A binder for this site on a CAP domain-containing protein from Corynebacterium has to satisfy several kinds of chemistry at once. A strand edge offers backbone hydrogen bonds, the neighbouring helices and loops present greasy and aromatic side chains, and charges of both signs lie around them. All structures and outcomes described here are a model's predictions, plausible but untested by experiment.

Target: MNLPVPSANLPIAPAAAAKPVAPASSRVQNIINYTNDYRKAHGLRPVRANGALNALAQDWANQLVRADKLSHRPQHWNHYPANIPVGGENVLQAWSDYSDALLVKLWYESPGHRKIMLDPRAKTIGVGVAINAEGKLYAVQNYGR

Starting minibinder, 63 residues: MADDDEFDWFVERFRNGNVVTWRVRLIDPRGREALIEAQYFDEDGDDDDDVFFEEGRRRLAAQ

Co-folded model of the target and the binder:
């Protein structure tokens, strides 16, 4: 089914690996750092990366790339570890040439997204980023309290 | 990152029980669409309606 086009007649390209399964870890860390820059500017303690929340956010970002459609994880709060109260979820669909600083700024400039980013009760964060072959980027923040 | 790039904004807010969702559609300076959404529990009960719309223009630095 997936070999209808007789282009270069190559049996396989690692083009299946062209689907971004995970962003460079530097983008995830950059988004966390920029988020904490905003929190620090508002006198708030930083949120710390949490492995379970990172896995949750990355899994959702991967699903969003496959769906080619932005949405919140359905009842995302039900997927949190039992010991982590929910702070909220920010999601984004943009383009891979947007800088990480710009991605976070778009969230920050939105009142609803800013509310989650600047929650004084937030203690933890998970971030996931996925990019499709066309350069469409999906990013997810899951905040824990 | 500065605020002198122009994005066009269209903002919606939805409420389902205590769950609030914000959705923002953006058009970047090259005419490409971006979307951002937020979802959280409304602990204060501040939202009185299920739908809210707002349009605006934001400026971000070009480089």
């Amino acid at each position: 089914m997936n070999l209808p086009v007789p282009s270069a007649n190559l049996p396989i390209a690692p083009a299946a690996a062209a689907k971004p399964v995970a962003p460079a870890s530097s983008r995830v860390q950059n988004i966390i750092n920029y988020t904490n820059d905003y929190r620090k500017a508002h006198g708030l303690r930083p949120v710390r990366a949490n492995g379970a929340l990172n896995a949750l956010a990355q899994d959702w970002a991967n699903q969003l790339v496959r769906a080619d459609k932005l949405s919140h994880r359905p009842q995302h709060w039900n997927h949190y570890p039992a010991n982590i109260p929910v702070g909220g979820e920010n999601v984004l669909q943009a383009w891979s040439d947007y800088s990480d600083a710009l991605l976070v700024k778009l969230w920050y400039e939105s009142p609803g997204h800013r509310k989650i980013m600047l929650d004084p009760r937030a203690k933890t964060i998970g971030v996931g980023v996925a990019i499709n072959a066309e350069g469409k980027l999906y990013a997810v923040q899951n905040y824990g309290r | 990152m500065a605020d002198d790039d122009e994005f066009d904004w269209f903002v919606e807010r939805f409420r389902n029980g205590n769950v609030v969702t914000w959705r923002v559609r953006l058009i970047d300076p090259r005419g490409r669409e971006a979307l951002i959404e937020a979802q959280y529990f409304d602990e204060d009960g501040d939202d009185d309606d299920d739908v809210f719309f707002e349009e605006g223009r934001r400026r971000l630095a070009a480089q």

Below, residues numbered 70 or higher belong to the target, and all others to the binder. Each round mutates the reference, the best design so far, which is initially the starting sequence.

## Round 1: F7L, E37V

F7, on the binder's first strand, packs against Y98, L102 and L106. E37, on the third, touches L70 and H72 and pairs backbones with V91. Predicted binding after these mutations is worse than the reference's. V37 preserves its contacts, whereas L7 has no steady partner, suggesting that leucine lacks the ring's reach.

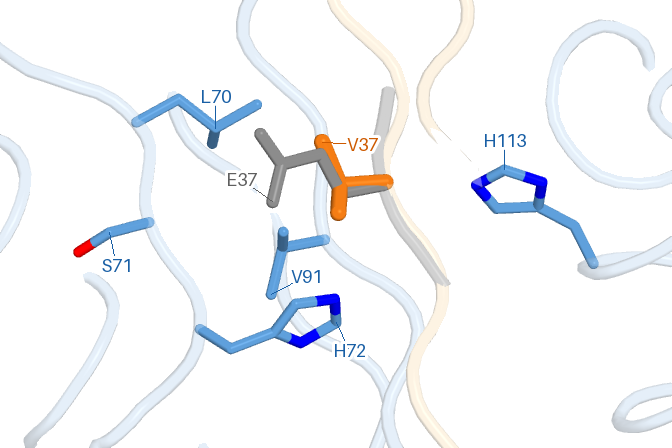
E37V near L70, H72 and V91, with the old side chain gray, the new one orange and target residues blue. Only one of the repeated predictions is pictured each time, with dashes for its possible hydrogen bonds; the text goes by what most predictions agree on, which may be fewer bonds.

## Round 2: Q39T, Y40D

On the third strand, Q39 hydrogen-bonds to H76 and the E89 backbone, while Y40 lies against G112, K115 and I116. This variant brings a large predicted loss of affinity. T39 bonds to H72 but loses H76 and E89, and D40 trades its packing for a salt bridge with K115. The new bonds apparently cannot compensate, though neither mutation is tested alone.

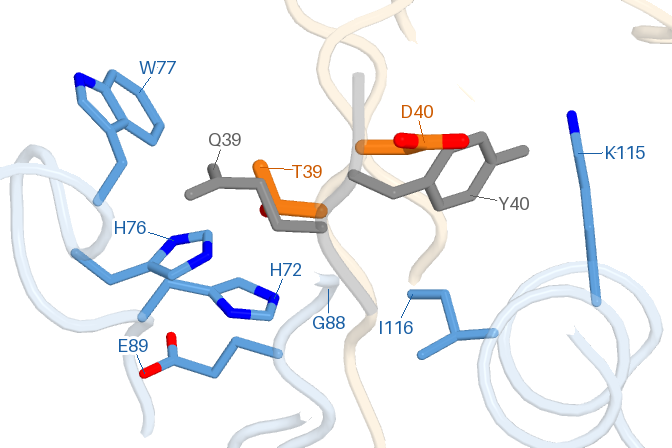
Q39T and Y40D among H72, H76, E89, K115 and I116.

## Round 3: L26P, Q39N

L26, on the second strand, packs against L106, and Q39 bonds to H76. The resulting design is modelled as a looser binder than the reference. The shorter N39 keeps the E89 pairing but loses the H76 hydrogen bond. P26 still touches L106, but proline lacks a backbone NH and may disturb the sheet.

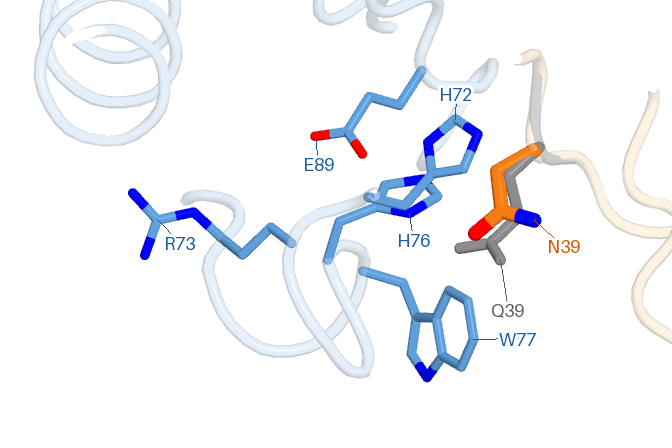
Q39N near H72, H76 and E89.

## Round 4: Y40N, R58F

Y40 covers G112, K115 and I116, and R58, on the fourth strand, forms a salt bridge with E109. These mutations are expected to leave affinity intact. N40 touches only I116, and F58 packs against E109. Neither the ring nor the bridge seems essential, although removing R58's charge near R114 could offset a loss. A tie leaves the reference unchanged.

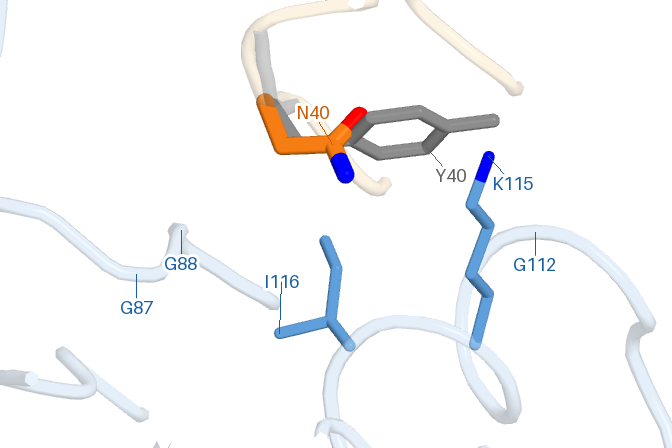
Y40N near G112, K115 and I116.

## Round 5: L26I, Y40V

L26 rests on L106, and Y40 on the helix bearing K115. Following these mutations, the design is predicted to bind less tightly. I26 retains L106, V40 touches only I116, and F7 loses Y98. Since N40 gave up the same packing in a tie, valine's shape or the change at 26 may be responsible.

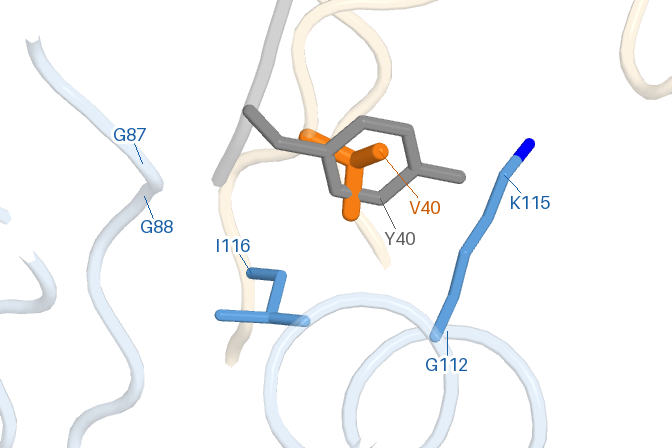
Y40V beside G112, K115 and I116.

## Round 6: E33Y, E37N

Both third-strand glutamates hydrogen-bond through their backbones, E33 to W95 and E37 to V91 and H113. The variant's computed binding parallels the reference's. Y33 and N37 keep these bonds, which probably explains the tolerance: main-chain contacts can survive very different side chains.

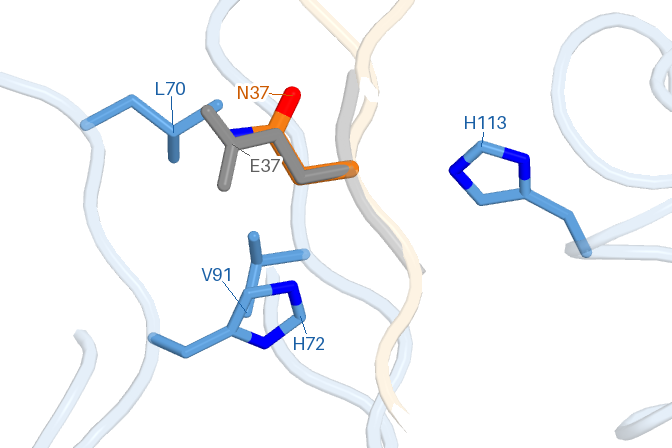
E37N near L70, H72, V91 and H113, with the old binder laid onto the new pose.

## Round 7: M1L, V19A

The terminal M1 has no steady target contact, and V19, on the second strand, touches W77. Predicted binding is on par with the reference's. L1 reaches Y98 and L102, and A19 still meets W77. A contact from a potentially mobile terminus may be worth little.

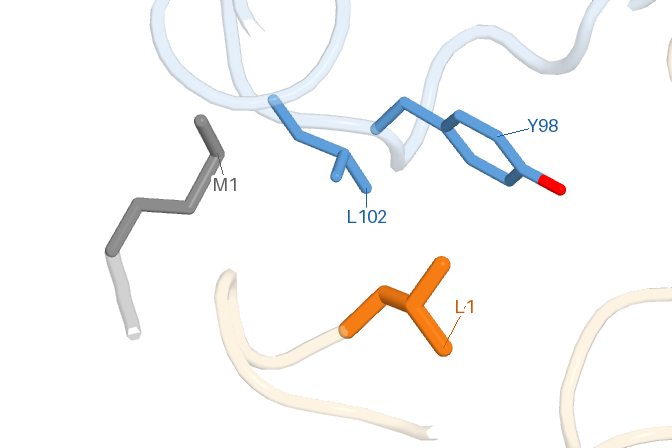
M1L near Y98 and L102, with the old binder laid onto the new pose.

## Round 8: L35I, Y40Q

L35, on the third strand, packs against L70 and Q93, and Y40 against G112, K115 and I116. The prediction is parity in affinity. I35 preserves leucine's contacts, while Q40 retains K115 and I116 and hydrogen-bonds to the G87 backbone. A long polar side chain can apparently replace the ring.

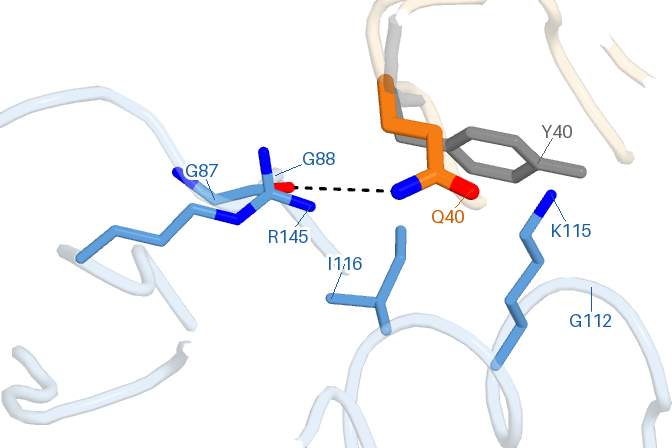
Y40Q among G87, K115 and I116.

## Round 9: F7L, E43K

F7 contacts Y98, L102 and L106, while E43, in a loop, forms salt bridges with R121 and R145. The resulting binder is predicted to be weaker than the reference. Neither new residue has a steady contact, and R58 loses its bridge to E109. Lysine is a poor match for arginines, but F7L also featured in round 1's decline, so the cost cannot be assigned to charge alone.

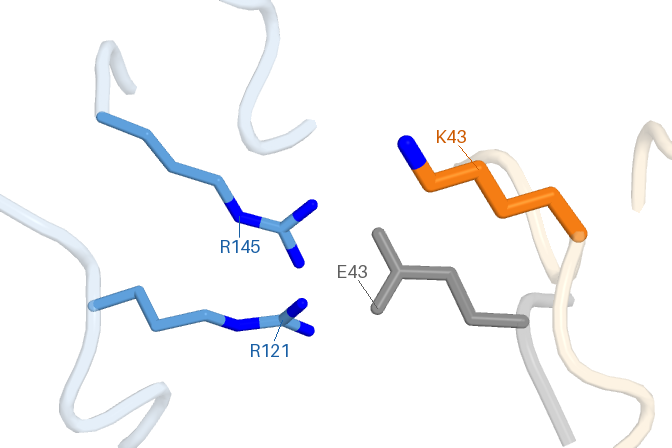
E43K near R121 and R145.

## Round 10: A38V, Y40R

A38, on the third strand, packs against H113 and bonds through its backbone to H72 and H113, while Y40 leans on K115 and I116. Affinity is expected to hold steady. V38 adds packing with N90, G112 and I116. R40 keeps K115 and I116 but brings like charges together, so gains and costs may cancel.

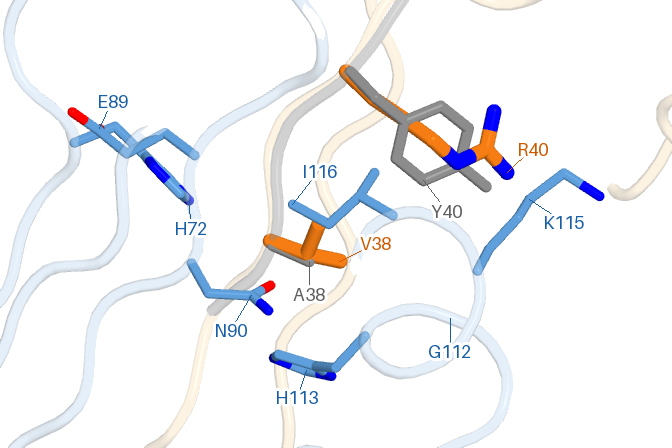
A38V and Y40R among N90, G112, H113, K115 and I116.

## Round 11: I36S, E37T

I36, on the third strand, nestles among L92, L106, W107 and H113, and E37 pairs with V91. After these mutations, the design is modelled to bind as tightly as the reference. S36 loses L106 and W107 but hydrogen-bonds to H113, and T37 adds a bond to H72. Histidines are good partners for hydroxyls, which may repay the lost packing.

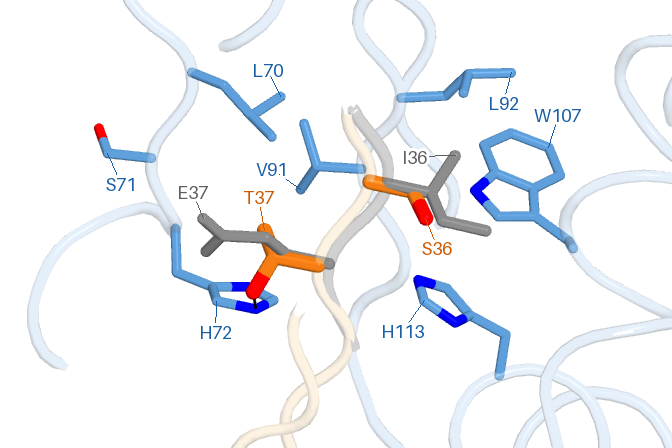
I36S and E37T near H72, L92, W107 and H113.

## Round 12: V24Q, R58K

V24, on the second strand, only grazes S110 and H113, while R58 bridges to E109. Predicted binding matches the reference's. Q24 hydrogen-bonds to S110, K58 merely brushes E109, and W9 loses E109 and S110. As in round 4, the salt bridge seems dispensable.

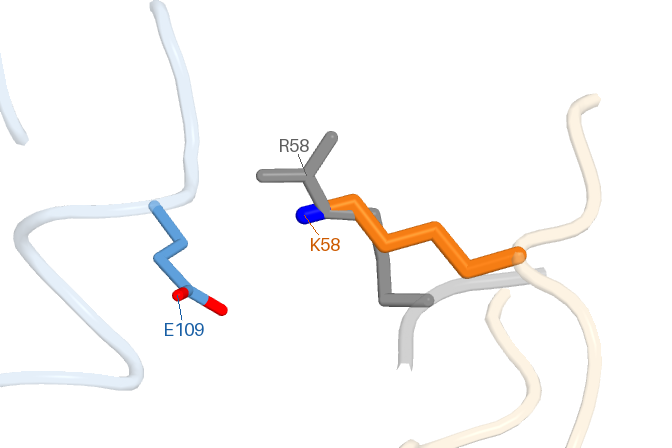
R58K near E109, with the old binder laid onto the new pose.

## Round 13: A34K, L35S

On the third strand, A34 touches A94, and L35 packs against L70 and Q93. Computed binding is worse than the reference's. S35 keeps only its backbone pairing with Q93. K34 extends to Y98 and L106, while F7 loses Y98 and L102. Lost packing at 35 and lysine intruding on F7's patch are both plausible causes.

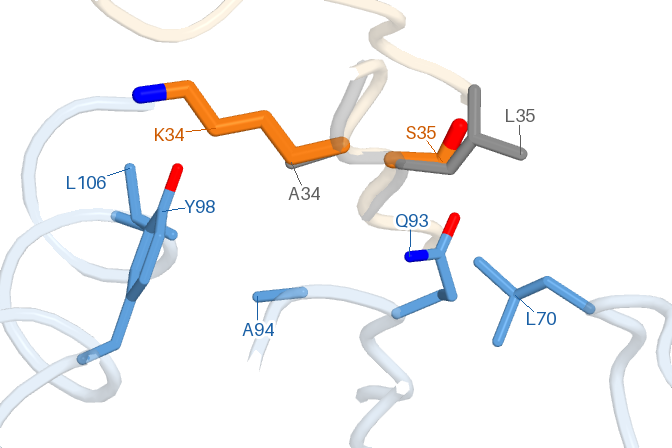
A34K and L35S among L70, Q93, A94, Y98 and L106.

## Round 14: D5I, D48A

Neither D5, on the first strand, nor D48, in a loop, contacts the target steadily. This variant yields a predicted gain in affinity and becomes the reference, carrying both mutations forward. I5 just brushes L102, A48 has no steady partner, and the R58 bridge to E109 disappears. These contacts hardly explain the gain, though isoleucine may suit a strand, and this greasy neighbourhood, better than aspartate.

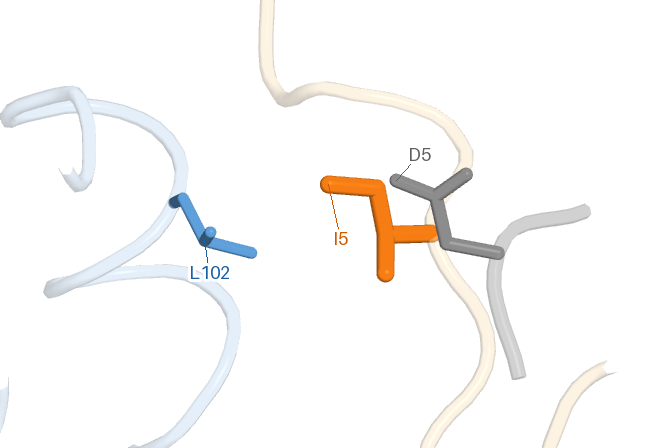
D5I beside L102.

## Round 15: D28E, A34V

D28, on the second strand, hydrogen-bonds to Y98 and packs against it, while A34 touches A94. The result is predicted to be as tight a binder as the new reference. E28 preserves aspartate's contacts and V34 adds Y98, but F7 loses L102 and R30 its salt bridge with D97. The changes may simply balance.

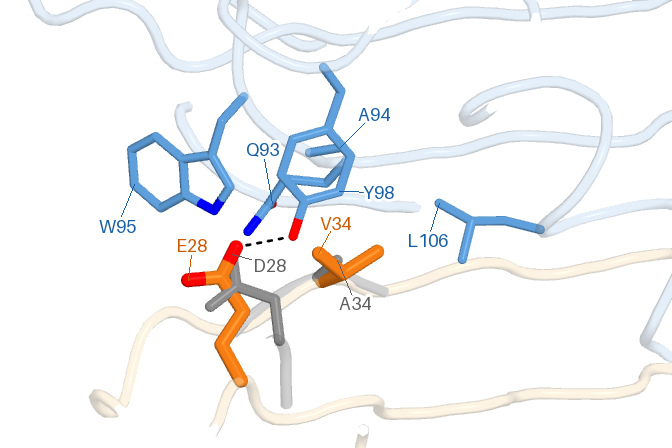
D28E and A34V near A94, W95 and Y98.

## Round 16: N16R, D28E

N16, on the first strand, has no steady target partner, and D28 bonds to Y98. These mutations are expected to leave affinity about the same. R16 likewise makes no lasting contact, and E28 keeps the bond, suggesting that either acid serves Y98.

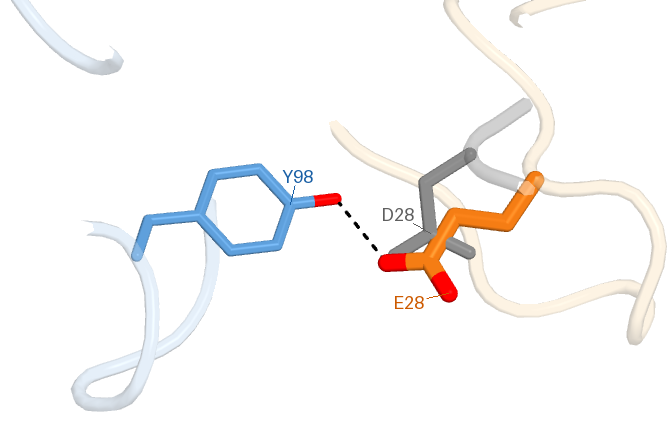
D28E next to Y98.

## Round 17: V24A, I36V

V24 skims S110 and H113, and in this reference I36 packs against L92, W107 and H113. Following these mutations, the design is predicted to bind less tightly. A24 loses contact, and V36 exchanges L92 for L106. Trimming both may leave the interface underfilled, without the compensating hydrogen bond that S36 offered.

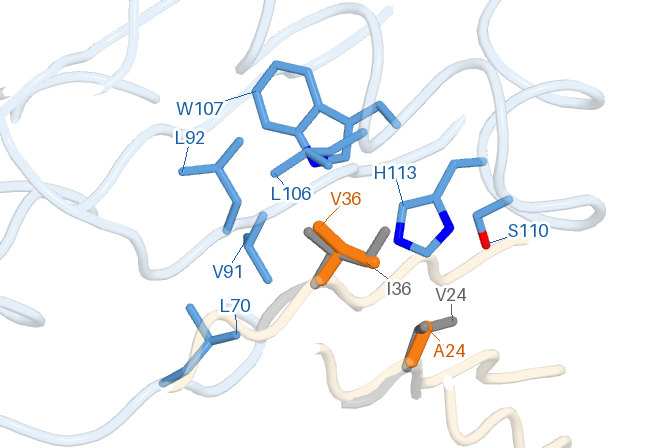
V24A and I36V among L92, L106, W107, S110 and H113.

## Round 18: D28E, A61R

D28 bonds to Y98, and A61, on the fourth strand, has no steady target contact. In predicted binding, this variant outperforms the reference and replaces it. E28 keeps Y98, and R61 only grazes K105. Elsewhere, A2 pairs backbones with D97 and S99, and M1 packs against D97, while F7 loses L102 and E37 loses L70. The newly seated terminus may explain the gain. D28E tied in its other pairings, which hints at A61R or the combination, but the contacts show no direct mechanism.

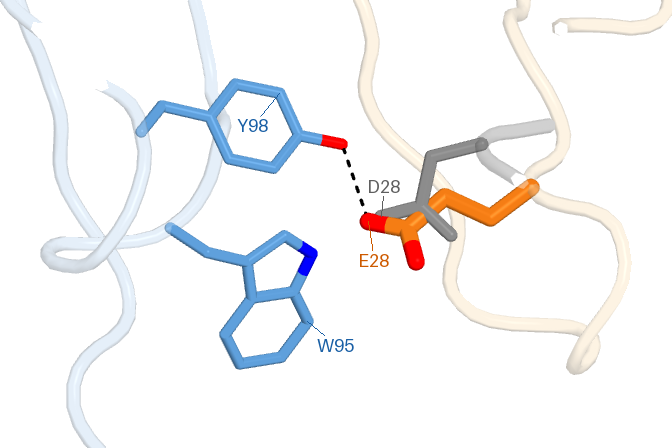
D28E near W95 and Y98.

## What the target wants

The best design overall carries D5I, D28E, D48A and A61R. It has a confidently modelled interface and is predicted to bind better than the starting design.

Final sequence: MADDIEFDWFVERFRNGNVVTWRVRLIEPRGREALIEAQYFDEDGDDADDVFFEEGRRRLRAQ

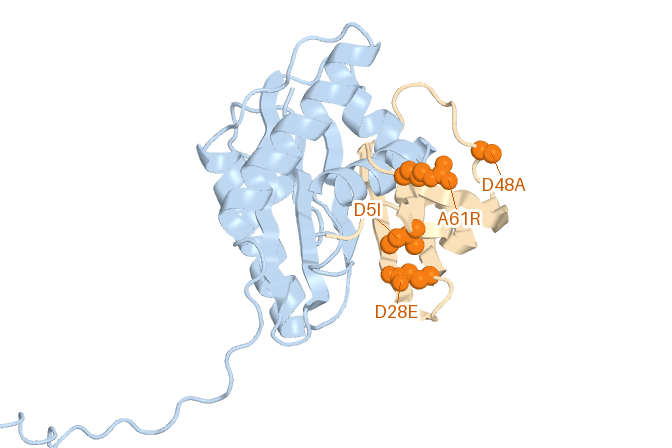
The final complex, with the target pale blue, the binder pale orange and side chains that differ from the start as orange spheres.

The predictions favor a binder whose third strand pairs backbones with E89, V91 and Q93. Side chains at 33 and 37 can vary, but 35 appears to want leucine or isoleucine against L70, and 39 a glutamine long enough to bond with H76. Position 36 accommodates isoleucine, or serine bonded to H113 alongside T37. Position 40 accepts tyrosine, asparagine, glutamine or arginine.

Around Y98, L102 and L106, the models favor phenylalanine at 7, leucine at 26, a hydrophobic residue at 5 and an acid at 28. Glutamate at 43 complements R121 and R145, whereas the salt bridge from 58 appears optional. A48 and R61 belong to the favored design despite having little or no target contact.

The predictions argue against shrinking F7 or Q39, proline or isoleucine at 26, aspartate or valine at 40, reversing the charge at 43, combining K34 with S35, and trimming 24 and 36 together. Because every mutation was tested in a pair, these individual preferences remain inferences.